The binder covers a patch on a nuclease where strands present aromatic and aliphatic side chains, bordered by a helix and by a loop carrying a phenylalanine. It is a helical minibinder of 91 residues. The structures and outcomes here are all computed rather than measured, so read every effect on binding as a prediction.

Target sequence: MEEAEIVRRMIKRLNSIPGVYCLRTHGGSFQQKGTPDVLGSAHGHFFAIEAKRSEKEKPKKAQQYNLKKFREAGGRTFVSWDPQAQEVVEWITSLSG

Starting binder: MTKEEFYKEVKEAADKSLNEEIDGKEFEKMIKEIVEKYDLNSRMDYLLQFIASAGKEEDEEIRRKAVKAGLASVKRDVLAGKWLKNGKDNN

Co-folded model of the target and the binder:
């Protein structure tokens, strides 16, 4: 399955959850190299997902650096190949209690 | 520059988008100007990128919800003091 389709499915699943809004990052006028594939907000908690086609793929150096800086600033990060975003959904559920 | 001034600038831009006083291109420009004024940490930089992208959503209801959600995240991070780089002066 292509990475873009995985991302599309992740977003569809996550946006179906009340209080969760996320979008695929696109090349914008100020988008940086290595920007995570998905940015979102869940009940006021900002998160990022770096999507991969499979568990065997690792984030590239620039992607790892950006995820690290995001985490150091208090953001929640994920690296995922799951089109259902199960890990992210479980984290979101834990915010609600 | 204070956290109150930063939040006020972001909120004013978001309110104009929510009130449809500006379109998505104008909103993105306002957000970029704010990003250029402050030495933001990478999370707040991405969060403002998120809000700018949210303001370009074509569906009005989705756009409003996404911009509001992004603004709530900005408020939360600003109140927690998690918005500027821990780096040095850029004055």
């Amino acid at each position: 399955m292509e990475e873009a389709e995985i991302v599309r499915r992740m977003i569809k699943r996550l946006n179906s959850i009340p209080g969760v809004y996320c979008l695929r990052t696109h090349g914008g006028s100020f988008q940086q190299k290595g920007t995570p594939d998905v940015l979102g907000s869940a009940h006021g908690h900002f998160f990022a997902i770096e999507a991969k086609r499979s568990e065997k793929e690792k984030p590239k150096k620039a992607q790892q650096y950006n995820l690290k800086k995001f985490r150091e600033a208090g953001g929640r990060t994920f690296v995922s190949w799951d089109p259902q975003a199960q890990e992210v959904v479980e984290w979101i559920t834990s915010l609600s209690g | 520059m204070t956290k109150e001034e930063f939040y006020k600038e972001v909120k004013e831009a978001a309110d104009k988008s929510l009130n449809e006083e500006i379109d998505g291109k104008e909103f993105e420009k306002m957000i970029k100007e704010i990003v250029e004024k402050y030495d933001l940490n990478s999370r707040m930089d991405y969060l403002l990128q998120f809000i700018a992208s949210a303001g370009k959503e074509e569906d009005e209801e989705i756009r409003r919800k996404a911009v509001k959600a992004g603004l709530a995240s900005v408020k939360r991070d600003v109140l927690a003091g998690k918005w500027l780089k821990n780096g040095k002066d850029n004055n």

Binder helix 3 lies across target strand residues L23, L39 and F46 and reaches F70 in the target helix. Helix 2 meets the target loop around F30, while helix 4 runs from target Y21 to G44. Each design is made from, and compared with, the parent sequence, meaning the best one so far. Mutations carry forward only when a design outperforms it.

## Design 1: position 46

Y to F at position 46 leaves predicted binding about the same. This helix 3 tyrosine rests against target T35, P36, L39, F46 and F70 and hydrogen bonds to N66. Phenylalanine keeps those neighbors but cannot make the bond, which suggests the hydroxyl is dispensable.

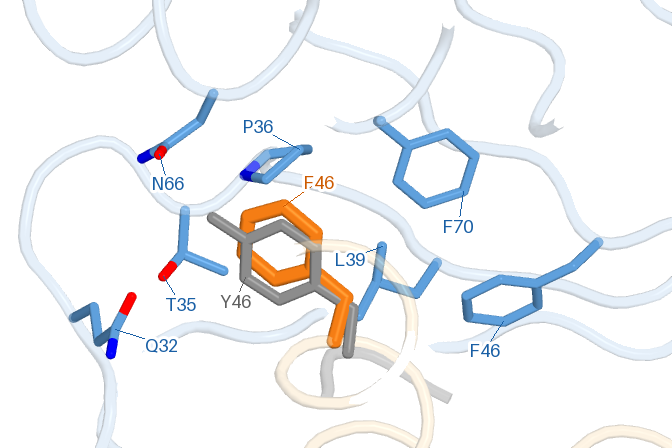
Y to F at position 46, with the old side chain gray, the new one orange and target residues, including P36, L39, N66 and F70, blue. Each close-up shows one of several predicted models, with close polar atoms joined by dashes; a bond that most other predictions lack is treated as absent in the text.

## Design 2: position 47

With L to W at position 47, the design performs on a par with the parent sequence in silico. The helix 3 leucine touches target F46, and tryptophan also reaches S41. Binder R43 loses some packing, possibly offsetting the added contact.

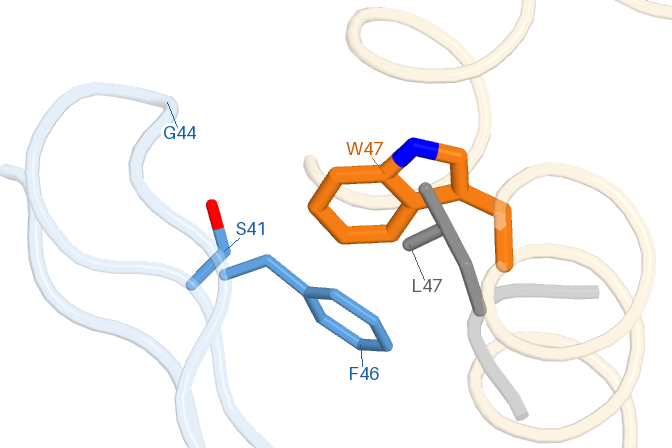
L to W at position 47, beside target S41, G44 and F46.

## Design 3: positions 46 and 50

Y to W at position 46 plus F to L at position 50 is predicted to weaken binding greatly. In the parent sequence these helix 3 rings share target L39 and F46, and binder F50 also covers Y21, C22, L23 and G40. The variant cannot be placed reliably, so its contacts are unknown, and this design alone cannot separate the mutations.

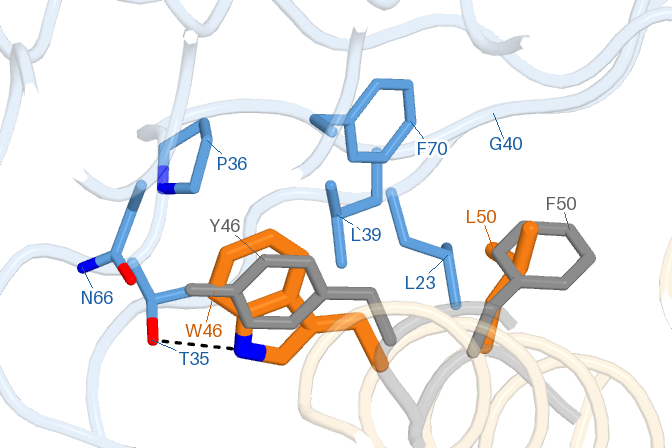
Y to W at position 46 and F to L at position 50, with target L23, P36, L39 and F70.

## Design 4: position 66

A to L at position 66 underperforms in silico. The helix 4 alanine only grazes target Y21, and the leucine variant has no dependable binding mode. There may be too little room here for a larger side chain.

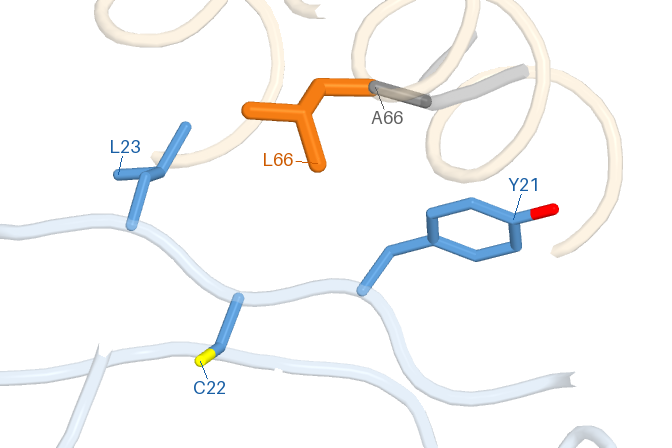
A to L at position 66, near target Y21, C22 and L23.

## Design 5: position 50

On its own, F to L at position 50 sharply weakens predicted binding. Phenylalanine spreads across the target strands from Y21 to F46, and with leucine the modeled complex becomes uncertain. Since leucine is hydrophobic too, the ring's size and flat shape probably matter. This mutation could be enough to account for design 3.

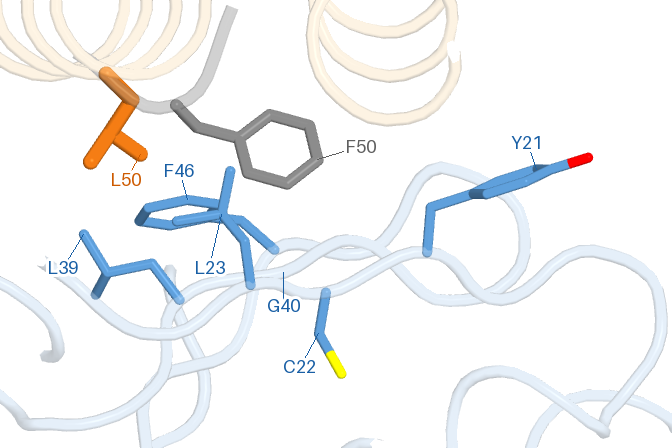
F to L at position 50, against target Y21, L23, L39 and F46.

## Design 6: position 41

N to S at position 41 makes no clear difference in silico. This loop asparagine just brushes target A73, and serine makes no lasting contact, so there seems little to lose.

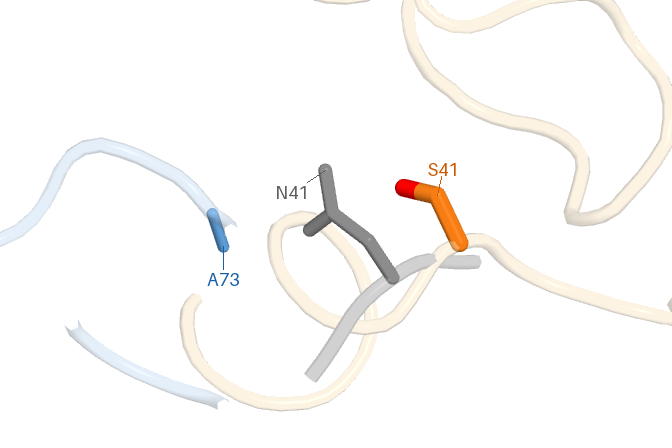
N to S at position 41, near target A73.

## Design 7: position 65

K to W at position 65 underperforms by a wide margin in silico. The helix 4 lysine lies against target Y21, as a flexible hydrocarbon stem can do on an aromatic ring. A rigid, bulky indole may not fit, though there is no trustworthy model of the variant to confirm it.

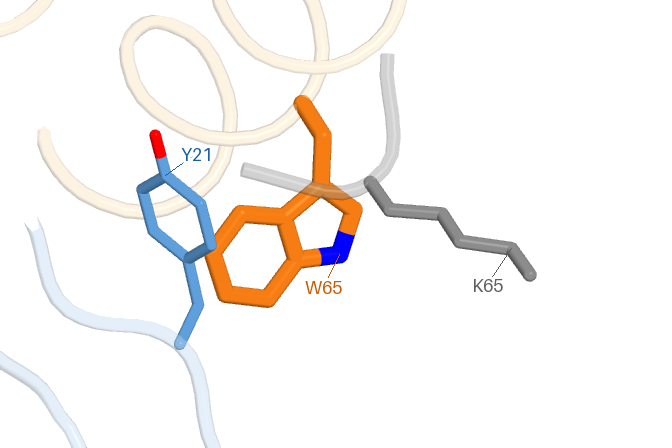
K to W at position 65, beside target Y21.

## Design 8: positions 43 and 50

Combining R to K at position 43 with F to N at position 50 is predicted to weaken binding severely. Binder R43, in helix 3, lies against target F46, F70 and A73 and hydrogen bonds to the G74 backbone. The variant's placement is unresolved. A polar asparagine on the hydrophobic strands is a likely cause, but lysine may contribute.

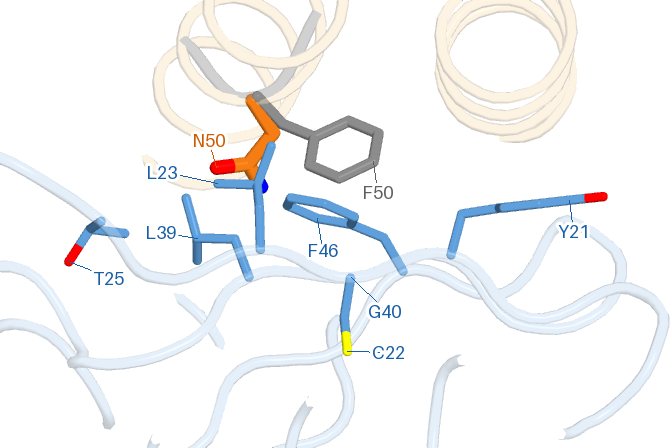
F to N at position 50, overlaid on the earlier design's pose, with target Y21, L23, L39 and F46.

## Design 9: positions 49 and 54

Q to M at position 49, together with A to I at position 54, underperforms in silico. Both sit in helix 3, where Q49 contacts target F30 and A54 skims L23. With no reliable structure for the new complex, the contacts cannot say which mutation hurts.

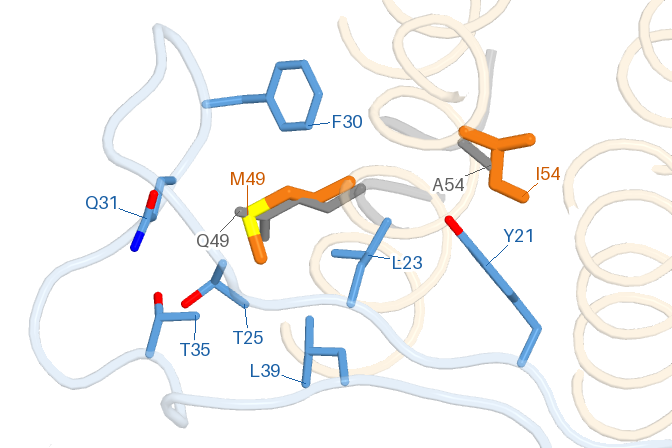
Q to M at position 49 and A to I at position 54, with target L23, T25 and F30.

## Design 10: position 41

N to V at position 41 is predicted to be roughly neutral. Valine, like serine, gives up the faint contact with target A73, again suggesting that this loop position contributes little.

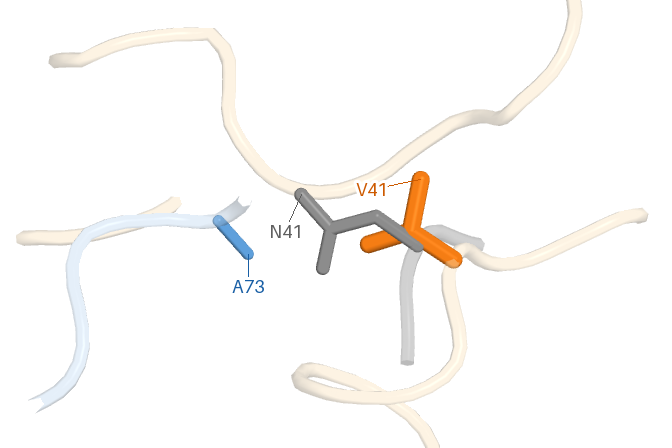
N to V at position 41, near target A73.

## Design 11: position 76

After R to N at position 76, predicted binding is essentially unchanged. The helix 4 arginine touches target G44 and H45 and hydrogen bonds to H45, whereas asparagine bonds to the G44 backbone. One polar contact may be standing in for another.

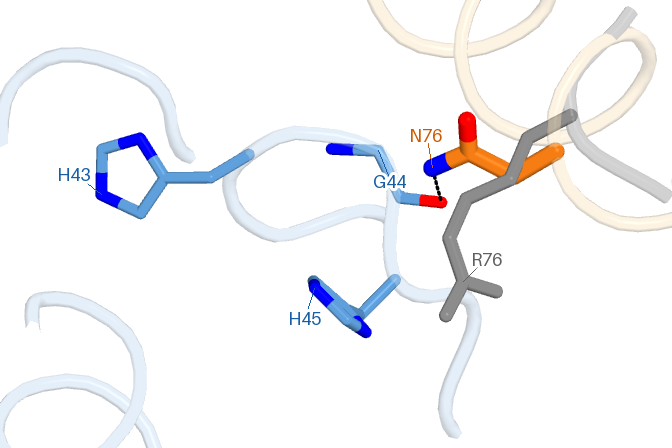
R to N at position 76, with target H43, G44 and H45.

## Design 12: positions 50 and 69

F to M at position 50 with A to S at position 69 underperforms heavily in silico. Binder F50 and A69, the latter in helix 4, both contact target Y21, and the variant finds no convincing placement. Losing the ring fits the earlier results, although a polar serine beside Y21 could also cost something.

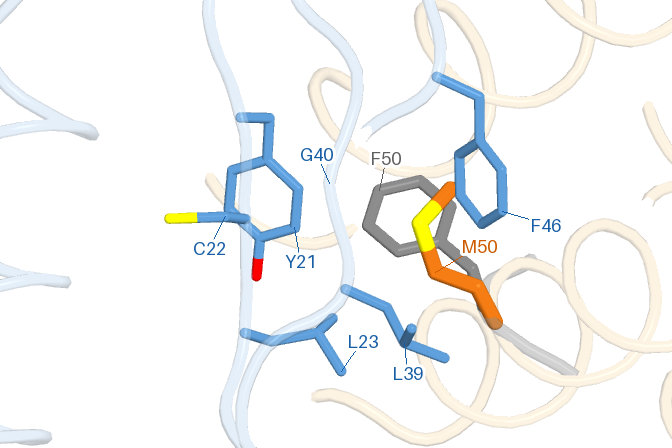
F to M at position 50, against target Y21, L23, L39 and F46.

## Design 13: positions 50 and 65

Pairing F to L at position 50 with K to L at position 65 gives far weaker predicted binding. Both original residues lean on target Y21, and the new contacts cannot be assigned. Leucine at 50 is already very costly alone, so this says little about leucine at 65.

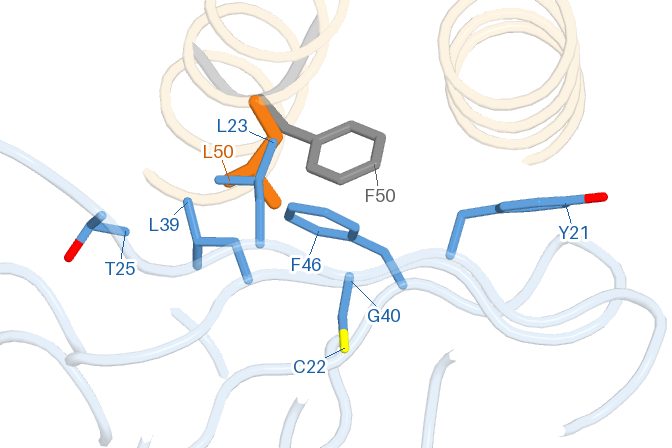
F to L at position 50, overlaid on the earlier design's pose, with target Y21, L23, L39 and F46.

## Design 14: positions 45 and 47

D to K at position 45 and L to Y at position 47 together about match the parent sequence in silico. In helix 3, the aspartate's hydrogen bond to target Q32 gives way to a glancing lysine contact, while tyrosine meets target F46 as leucine does. Unless the effects cancel, both positions appear tolerant.

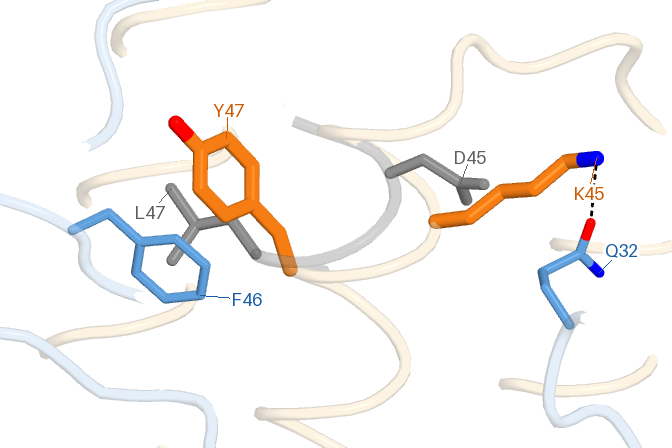
D to K at position 45 and L to Y at position 47, with target Q32 and F46.

## Design 15: position 42

S to I at position 42 is predicted to strengthen binding. At the start of helix 3, serine hydrogen bonds to the backbone of target K69. Isoleucine instead packs against N66, K69 and F70 on the target helix. Covering the phenylalanine ring and lysine stem with a branched nonpolar group is probably worth more than the lost bond. Binder V35 also picks up target F30. This design becomes the parent sequence.

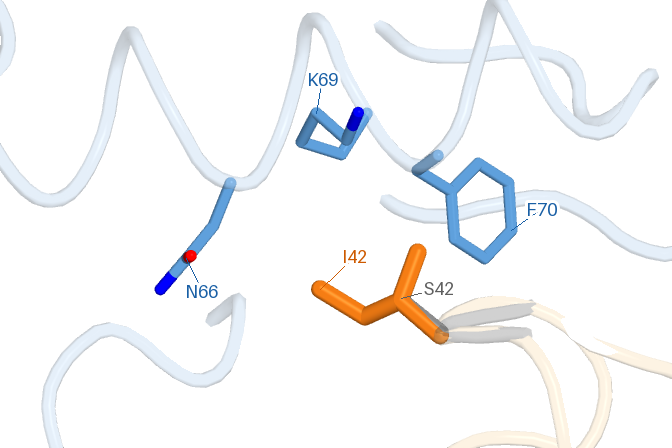
S to I at position 42, against target N66, K69 and F70.

## Design 16: positions 62 and 73

I to L at position 62 plus S to L at position 73 outperforms the parent sequence by a large margin in silico. Both are in helix 4. Leucine at 62 keeps isoleucine's contact with target Y21 and adds L23. At 73, serine's hydrogen bonds to target S41 and the G44 backbone are replaced by packing against G44 and F46.

Elsewhere, binder R43 loses its hydrogen bonds to the target backbone, and binder Q49 reaches target T25. Wider nonpolar coverage of the strands plausibly explains the gain, but neither leucine is tested alone. Both carry forward, along with I42.

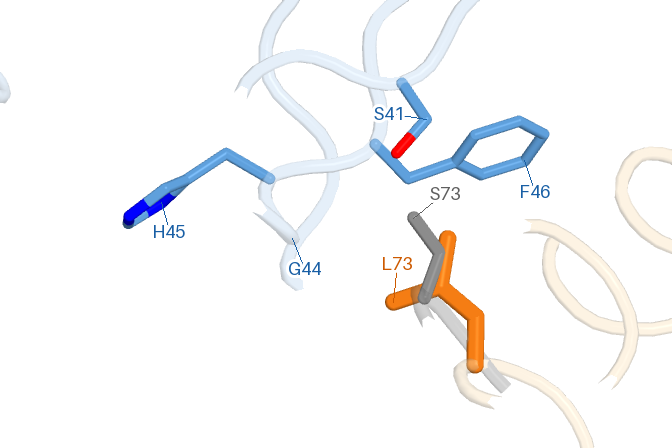
S to L at position 73, with target S41, G44, H45 and F46.

## Design 17: position 32

K to R at position 32 has no appreciable effect on predicted binding. Either side chain extends from helix 2 to rest on target F30, presumably offering the ring a similar long stem. Lysine stays.

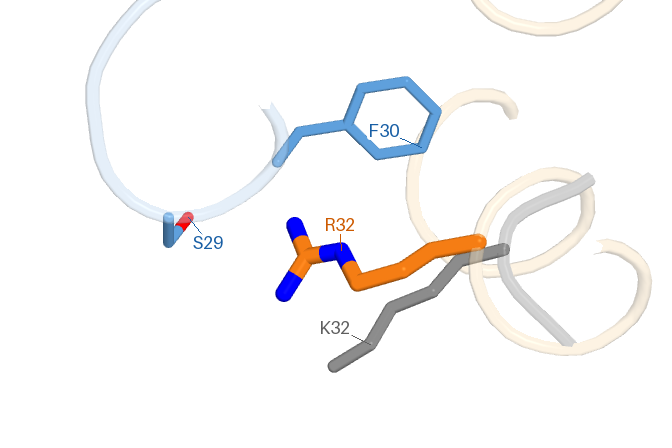
K to R at position 32, beside target S29 and F30.

## Design 18: positions 28 and 43

E to D at position 28 with R to A at position 43 is predicted to weaken binding. In helix 2, the shorter acid trades packing on target F30 for a hydrogen bond to S29. Alanine at 43 keeps target F70 but loses arginine's reach to F46 and A73. Both mutations reduce contact with aromatic residues, so either could be responsible, and neither is kept.

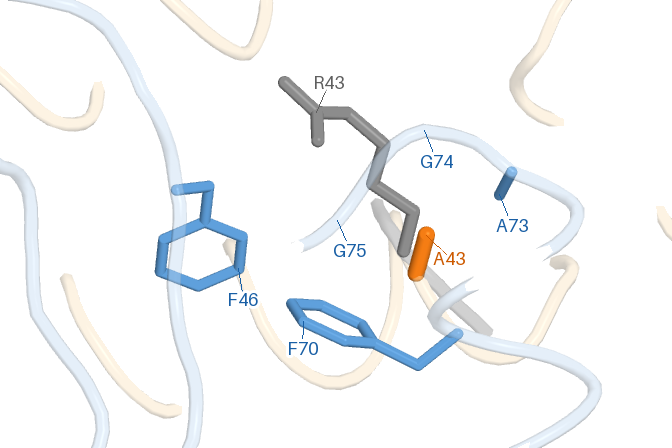
R to A at position 43, with target F46, F70 and A73.

## Design 19: position 67

V to I at position 67 outperforms the parent sequence in silico and is kept. Neither side chain at this helix 4 position consistently touches the target, so the contacts do not explain the gain. Better packing within the binder is one possibility.

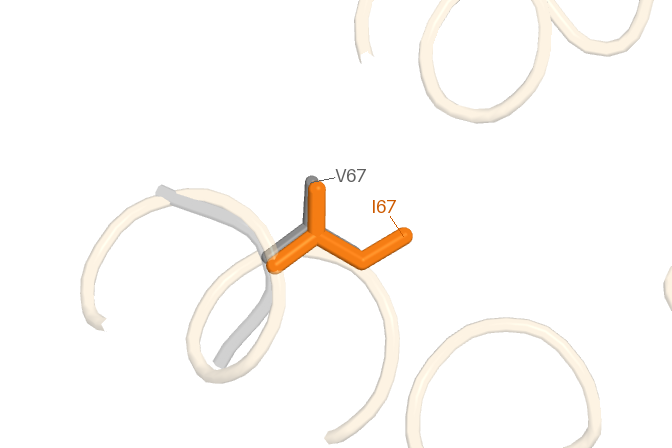
V to I at position 67, with no target residue near enough to draw.

## The overall best sequence

Design 19 is the best overall and far outperforms the start in silico. It carries S to I at position 42, I to L at position 62, V to I at position 67 and S to L at position 73.

Final binder: MTKEEFYKEVKEAADKSLNEEIDGKEFEKMIKEIVEKYDLNIRMDYLLQFIASAGKEEDEELRRKAIKAGLALVKRDVLAGKWLKNGKDNN

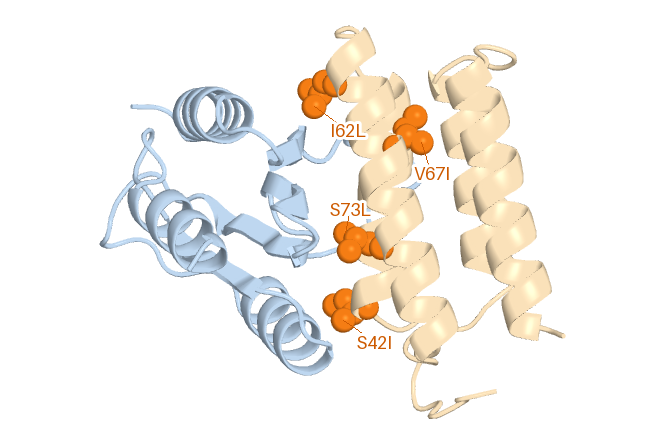
The final complex, with the target pale blue, the binder pale orange and side chains that differ from the start as orange spheres.

## What this target wants

The predictions favor broad nonpolar coverage of the target's strands and neighboring helix. At the center is binder F50, spanning target Y21, L23, L39 and F46, with tyrosine or phenylalanine beside it at binder position 46. Around that core, they favor isoleucine at 42 against the target helix, the leucine pair at 62 and 73 over the strands, and isoleucine at 67 off the interface. Long side chains appear to suit the target's rings: binder R43 on F46 and F70, binder K65 on Y21, and lysine or arginine at 32 on F30.

Individual hydrogen bonds seem to matter less, and binder positions 41, 45, 47 and 76 tolerate the mutations tried. The predictions argue against giving up the ring at 50, or introducing tryptophan at 65 or leucine at 66. They also disfavor shortening 28 and 43 together, and pairing methionine at 49 with isoleucine at 54.